# Minibinder variants against a RelE/ParE family toxin

Our target is a type II toxin-antitoxin system RelE/ParE family toxin from Pseudomonadota.

Target sequence: MALELRVTRRATNEIDRVAAWWALHRRAAPGAVRLDLQAALALLVEQPGMGEEVREASSPGVRRFHLDRIRYWVYYRVRGNKLEVVSIWHSSRSGGPAV

Starting binder: MPTLEQVERAIADLDEAFRKFAEGKATLDDLVEVAERAARVVALKEGGLEEMKRELEKIRARGGKDPAAVNLALLKMHEFKLKLRRRRRELESQ

Modelled complex:
Amino acid sequence: MALELRVTRRATNEIDRVAAWWALHRRAAPGAVRLDLQAALALLVEQPGMGEEVREASSPGVRRFHLDRIRYWVYYRVRGNKLEVVSIWHSSRSGGPAV
Amino acid sequence: MPTLEQVERAIADLDEAFRKFAEGKATLDDLVEVAERAARVVALKEGGLEEMKRELEKIRARGGKDPAAVNLALLKMHEFKLKLRRRRRELESQ
């Protein structure tokens, strides 16, 4: 059974900003951020173990999944019956978001 | 025309393949083989399978060290599984 998807306000704001930037500057695929996130989250709600563990996270159980086209990591965790998206992070940045 | 039983079996095979891959008990090659077999049985035209094959070729060329290609292939195979579930619902409504 698939987990219930929840996106934090932080992640929502980050996604909105990145999607808006992408639509203006990557016009060949203006909806790619939301489409690729939607595809990844459809997988992860059924298979949350597909992402890799984030060992440096202060919260236990944080994982990340890479989206190659948009060059972002999706950071998420399982809480009860929910898959919670906590942040997105550009692949070229070192480190990771405060999670 | 695929039967309901054929589509249900294809979904079950893919579910098992995903589970084994997540547990480290199967390779991406194994998942692609399951998906290709399912596509033949249910006669679905799948552009996503061709993208999976291309990503598999990239992985092989790099000696199995391309996590981005692996993730893309997983996403395309999951999309295929969702299409199988849609086909199942269509057959159930007949």
């Amino acid at each position: 059974m698939a987990l219930e998807l929840r996106v934090t306000r932080r992640a929502t704001n980050e996604i909105d900003r990145v999607a808006a930037w992408w639509a203006l500057h990557r016009r060949a695929a203006p909806g790619a951020v939301r489409l690729d996130l939607q595809a990844a989250l459809a997988l992860l709600v059924e298979q949350p173990g597909m992402g890799e563990e984030v060992r440096e996270a202060s919260s236990p159980g944080v994982r990340r999944f890479h989206l190659d086209r948009i060059r972002y990591w999706v950071y998420y965790r399982v809480r009860g019956n929910k898959l919670e998206v906590v942040s997105i992070w550009h692949s070229s940045r070192s480190g990771g978001p405060a999670v | 025309m695929p039967t309901l039983e054929q589509v249900e079996r294809a979904i079950a095979d893919l579910d098992e393949a995903f589970r084994k891959f997540a547990e480290g008990k199967a390779t991406l090659d194994d998942l692609v083989e399951v998906a290709e077999r399912a596509a033949r049985v249910v006669a679905l035209k799948e552009g996503g399978l061709e993208e999976m094959k291309r990503e598999l070729e990239k992985i092989r060329a790099r000696g199995g060290k391309d996590p981005a290609a692996v993730n893309l292939a997983l996403l395309k195979m999951h999309e295929f599984k969702l299409k199988l579930r849609r086909r199942r619902r269509e057959l159930e409504s007949q």

Every structure and outcome here is computed, and none comes from measurement.

## Ser71 and Lys85

Given serine in place of binder Asn71 and lysine in place of Arg85, this variant is expected to bind far more weakly than the parent, our best design so far. In the parent, Asn71 rests against target Phe65 and hydrogen-bonds to the backbone of target His66, while Arg85 forms a salt bridge with target Glu46. The variant has no reliable placement. Serine may be too short, but we cannot separate the swaps.

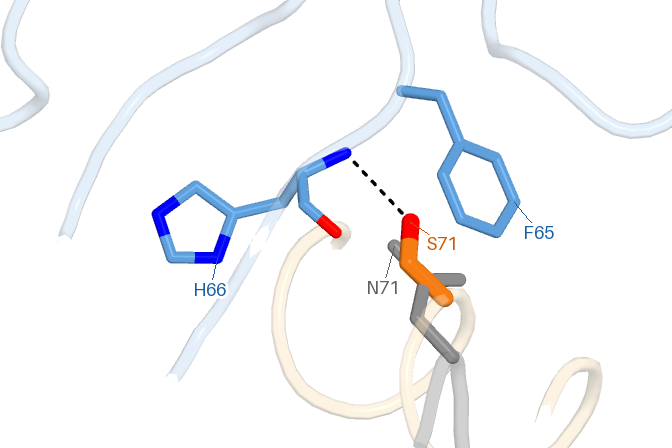
Serine (orange) in place of Asn71 (gray), with target Phe65 and His66 (blue). In every panel, a dashed line is a polar contact in that particular model; the text goes by what most predictions agree on, which may be fewer bonds.

## Leu22 and Asn68

We try leucine in place of Ala22 and asparagine in place of Ala68, and predicted binding drops sharply. The alanines touch target Met50 and Asp68, respectively. Larger side chains might crowd either spot, though the new geometry is uncertain.

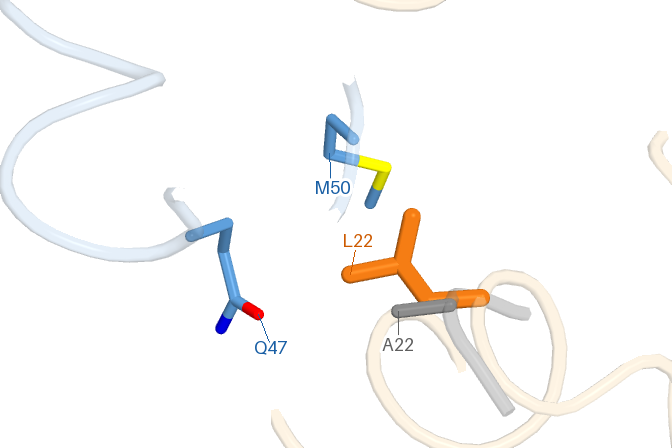
Leucine in place of Ala22, overlaid on the parent's pose, with target Gln47 and Met50.

## Leu68

Our model suggests that leucine in place of Ala68 hinders recognition of the target. The alanine's contact with target Asp68 gives way to an unresolved arrangement. A bulky, oily group plausibly makes a poor neighbor for that carboxylate.

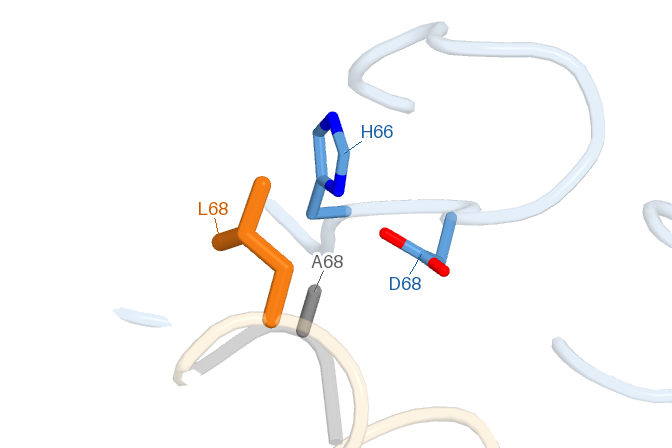
Leucine in place of Ala68, with target His66 and Asp68.

## Leu18 and Phe74

Leucine in place of Phe18, with phenylalanine in place of Leu74, is predicted to strongly disfavor complex formation. From the first helix, Phe18 covers target Leu43, Gln47 and Met50, and Leu74 meets that methionine from the fourth. No convincing complex emerges, suggesting that shape matters here as well as hydrophobicity.

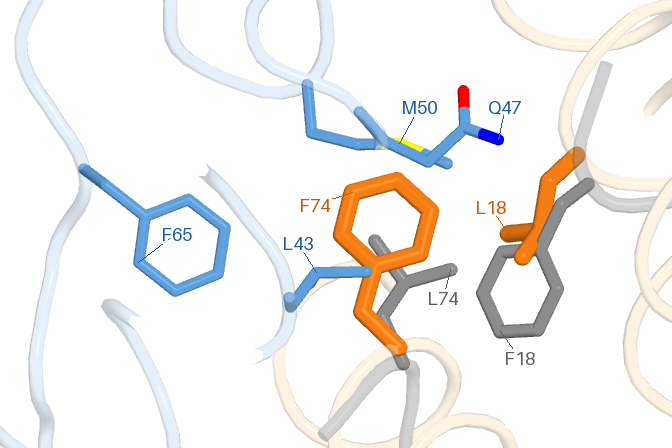
Leucine in place of Phe18 and phenylalanine in place of Leu74, overlaid on the parent's pose, with target Leu43, Gln47, Met50 and Phe65.

## Gln18

Carrying glutamine in place of Phe18, the modelled complex appears far less stable than the parent's. We cannot trust the new contacts, but this swap does isolate the ring. A flexible amide probably makes a poor cover for target Leu43 and Met50.

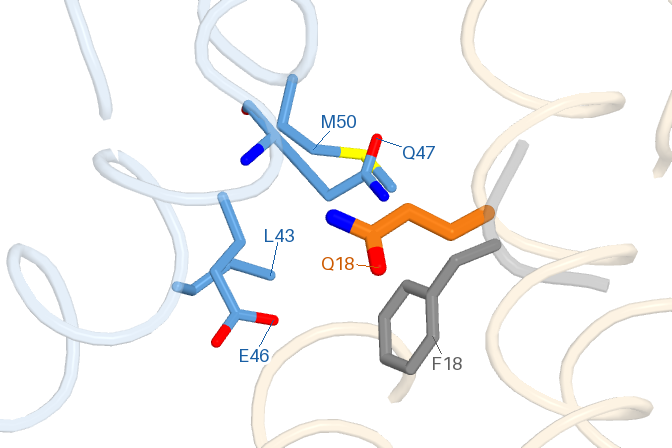
Glutamine in place of Phe18, overlaid on the parent's pose, with target Leu43, Gln47 and Met50.

## Glu22

With glutamate in place of Ala22, the variant is a much stronger predicted binder. Where alanine reaches only target Met50, glutamate also lies against target Gln47 and Gly49 and hydrogen-bonds to the glycine's backbone. Its length and polar tip seem to suit this edge of the patch. Meanwhile, binder His78 trades a hydrogen bond to the target's Ala42 backbone, and its packing on target Glu46, for a hydrogen bond to that glutamate. This becomes our parent.

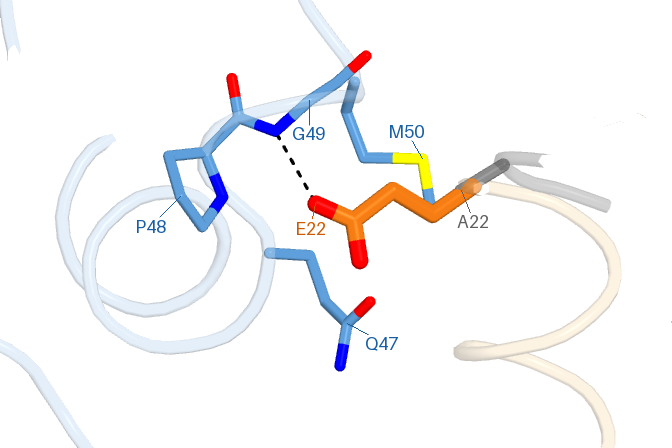
Glutamate in place of Ala22, with target Gln47, Pro48, Gly49 and Met50.

## Leu22 and Phe71

Given leucine in place of Glu22 and phenylalanine in place of Asn71, binding is expected to fall far short of the parent's. The docking is doubtful, perhaps because neither new side chain can hydrogen-bond to the target backbone at Gly49 or His66.

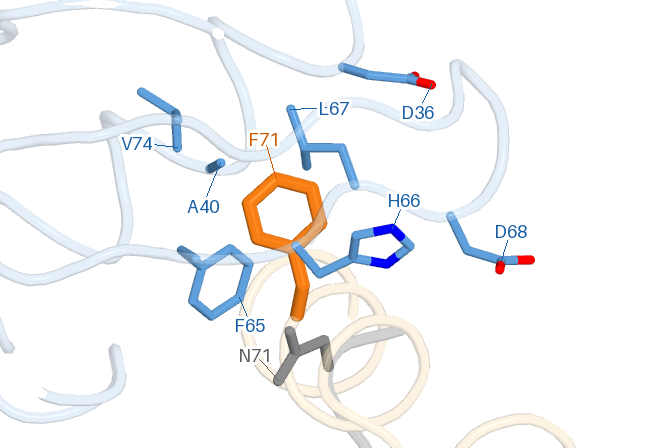
Phenylalanine in place of Asn71, overlaid on the parent's pose, with target residues including Phe65 and His66.

## Val67 and Gly68

Next come valine in place of Pro67 and glycine in place of Ala68, and computed binding rises. Proline has no steady target contact, whereas valine settles against target His66. Glycine only grazes target His66 and Asp68. Binder Leu72 now leans on that aspartate, and binder Asp66 approaches it despite their like charges. The added packing may explain the gain, and we carry both swaps forward without crediting either alone.

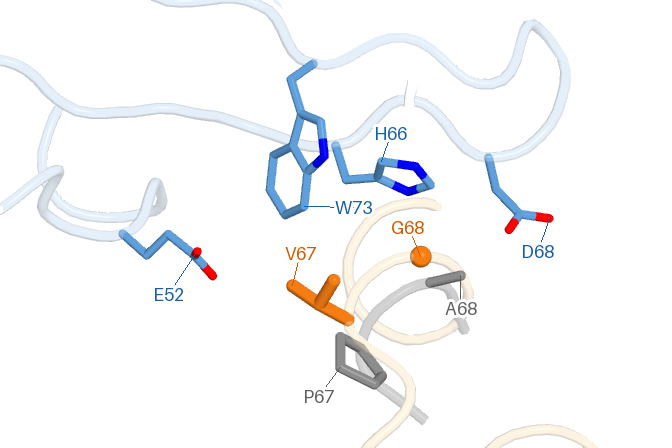
Valine in place of Pro67 and glycine in place of Ala68, with target Glu52, His66, Asp68 and Trp73.

## Pro64

The model suggests that proline in place of Gly64 enhances recognition. Neither residue steadily touches the target. Elsewhere, His78 regains its packing against target Glu46, while Glu22 loses target Gln47 and its backbone hydrogen bond. These contacts do not explain the gain, though proline may stiffen the binder's loop. This is our new parent.

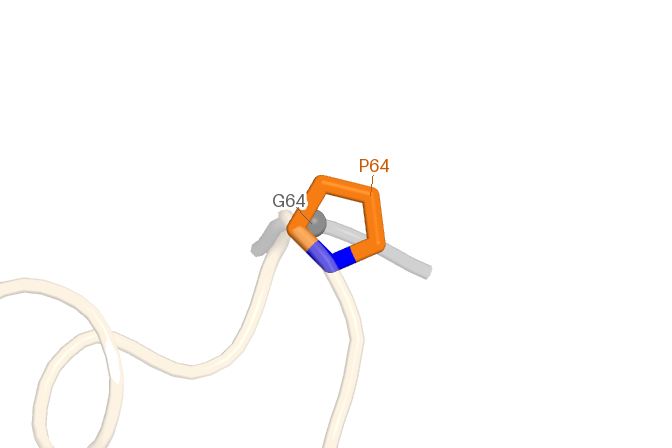
Proline in place of Gly64, with no target residue close enough to draw.

## Ile21 and Asp85

Isoleucine in place of Phe21, with aspartate in place of Arg85, is computed to weigh heavily against complex formation. We remove a ring from target Met50 and a salt bridge from target Glu46, leaving no dependable pose. Aspartate may repel that glutamate, but either swap could be responsible.

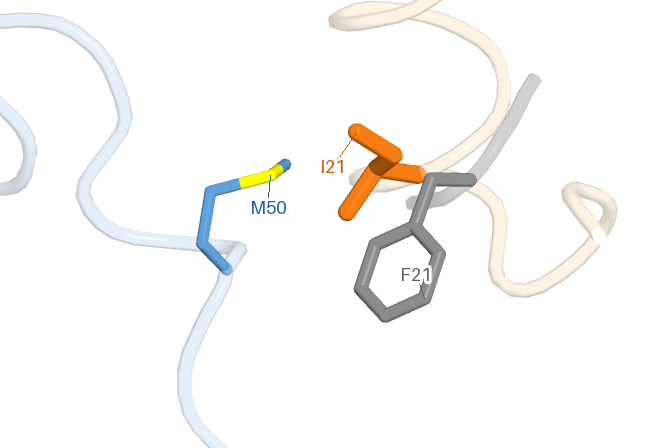
Isoleucine in place of Phe21, overlaid on the parent's pose, with target Met50.

## Lys75

With lysine in place of Leu75, the predicted complex looks much less stable. Leucine nestles among target Ala40, Leu43 and Phe65. Lysine cannot be placed with confidence, presumably because burying a charge in that nonpolar hollow is costly.

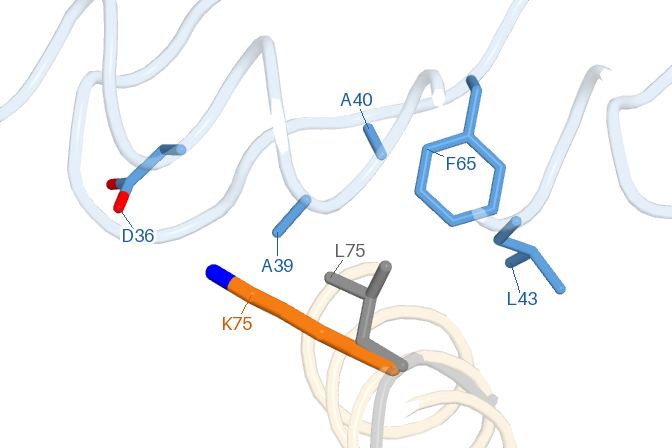
Lysine in place of Leu75, overlaid on the parent's pose, with target Ala40, Leu43 and Phe65.

## Tyr62 and Phe78

Tyrosine in place of Arg62 and phenylalanine in place of His78 give a far weaker predicted binder. In this parent, Arg62 forms a salt bridge with target Asp68. His78 lies against target Ala42, Leu43 and Glu46, again hydrogen-bonding to the alanine's backbone. The new pose is uncertain, and losing either polar interaction could matter.

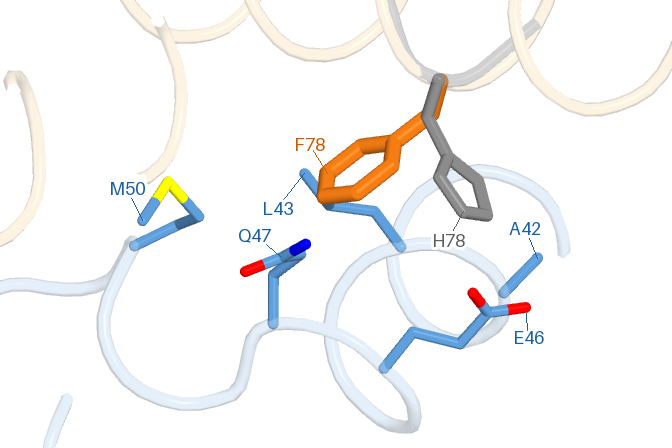
Phenylalanine in place of His78, overlaid on the parent's pose, with target Ala42, Leu43 and Glu46.

## Ala71

Given alanine in place of Asn71, the variant is expected to trail the parent in binding by a wide margin. Here we see this position changed alone, and no clear binding mode survives. A methyl group cannot hydrogen-bond to the target's His66 backbone and offers target Phe65 less surface, so the amide looks like an anchor.

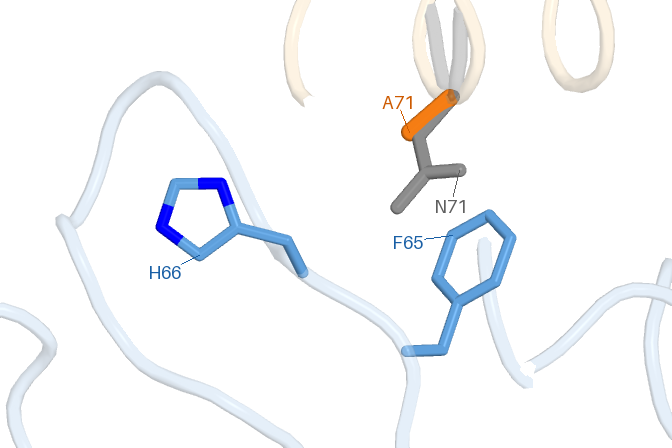
Alanine in place of Asn71, with target Phe65 and His66.

## Val74

We try valine in place of Leu74, and modelled binding falls steeply. Leucine touches target Met50, while valine contacts target Leu43 and Phe65 instead. Those contacts apparently cannot make up for losing the methionine.

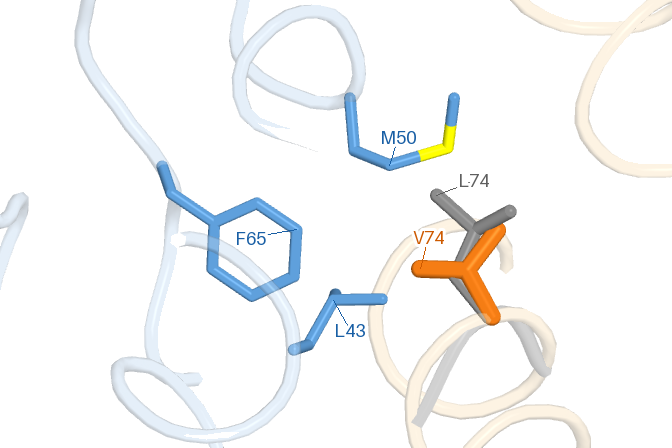
Valine in place of Leu74, with target Leu43, Met50 and Phe65.

## Gln71 and Leu78

Our model suggests that glutamine in place of Asn71, with leucine in place of His78, greatly hinders recognition. Both original residues hydrogen-bond to the target backbone, at His66 and Ala42. Glutamine may overshoot, and leucine has no polar group, but we lack a trustworthy structure to check.

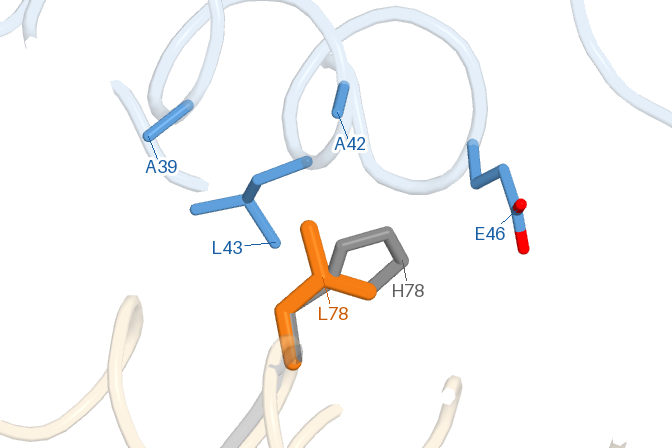
Leucine in place of His78, overlaid on the parent's pose, with target Ala39, Ala42, Leu43 and Glu46.

## His82

Histidine in place of Leu82 is predicted to disfavor complex formation severely. Leucine merely brushes target Glu46, and histidine makes no lasting contact, so the contacts leave this large loss unexplained.

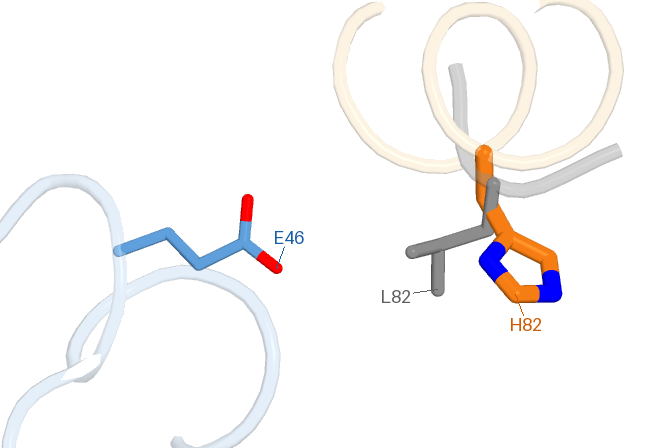
Histidine in place of Leu82, with target Glu46.

## Asn72

Carrying asparagine in place of Leu72, the computed complex appears less stable. Packing against target Asp68 dwindles to a graze, and that aspartate loses its salt bridge with binder Arg62 and its closeness to binder Asp66. His78 moves its hydrogen bond from target Ala42 to Glu46. Glu22 recovers target Gln47 and the bond to the Gly49 backbone, seemingly too little to compensate.

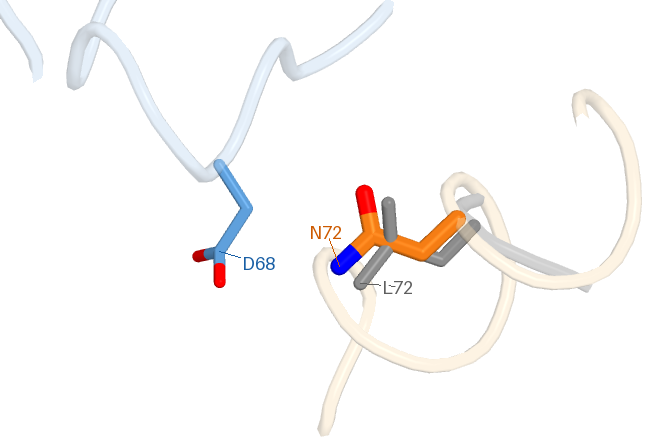
Asparagine in place of Leu72, with target Asp68.

## Glu78

With glutamate in place of His78, we have a much weaker predicted binder. The ring lying on target Ala42, Leu43 and Glu46 is gone, and the docking is unresolved. A carboxylate cannot donate a hydrogen bond and may be repelled by target Glu46.

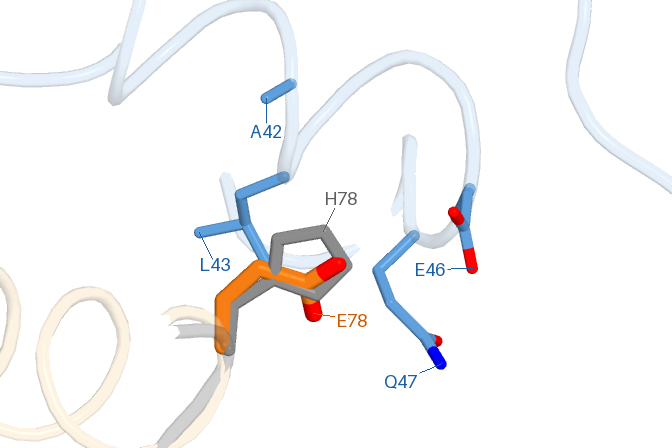
Glutamate in place of His78, overlaid on the parent's pose, with target Ala42, Leu43, Glu46 and Gln47.

## Tyr18 and Phe74

Given tyrosine in place of Phe18 and phenylalanine in place of Leu74, binding is expected to fall short of the parent's. Tyrosine still covers target Leu43, Gln47 and Met50, and phenylalanine keeps the methionine. Yet Glu22 loses target Gly49, and Val67 loses target His66 and Trp73. The extra bulk may nudge the partners apart.

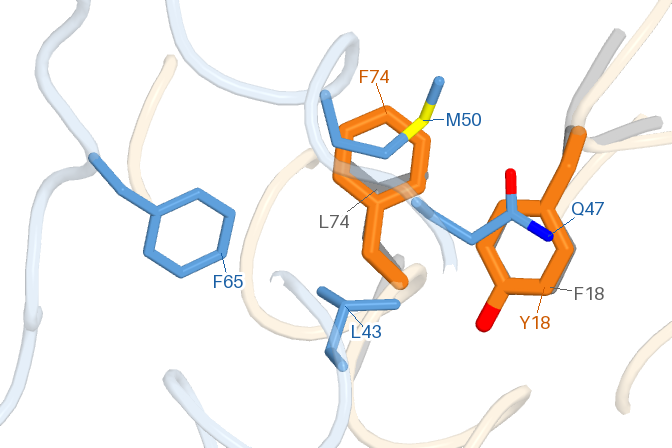
Tyrosine in place of Phe18 and phenylalanine in place of Leu74, with target Leu43, Gln47, Met50 and Phe65.

## Glu22, Pro64, Val67 and Gly68 together

Our best design carries these four swaps and is predicted, with a confidently modelled interface, to bind far better than the start.

Final sequence: MPTLEQVERAIADLDEAFRKFEEGKATLDDLVEVAERAARVVALKEGGLEEMKRELEKIRARGPKDVGAVNLALLKMHEFKLKLRRRRRELESQ

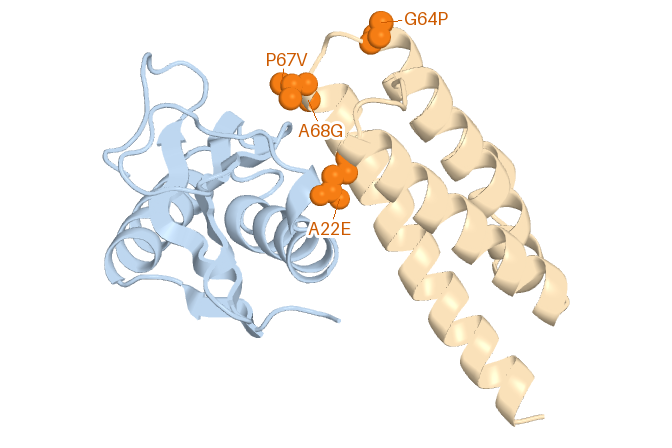
The final complex, with the target pale blue, the binder pale orange and side chains that differ from the start as orange spheres.

So what does this target want? The predictions favor a fitted hydrophobic surface, with binder Phe18, Leu74 and Leu75, probably helped by Phe21, covering target Leu43, Met50 and Phe65. Beside it, they favor binder Asn71 and His78 hydrogen-bonding to the target backbone. At the rim, they favor binder Glu22 beside target Gly49 and binder Leu72 against target Asp68, while binder Arg62 and Arg85, never changed alone, pair with target Asp68 and Glu46. They also prefer the binder's Pro64, its Val67 and Gly68 together, and its Leu82.

In the binder, they argue against glutamine at 18, leucine at 68, a shorter side chain at 71 or 74, a positive charge at 75 and a negative one at 78.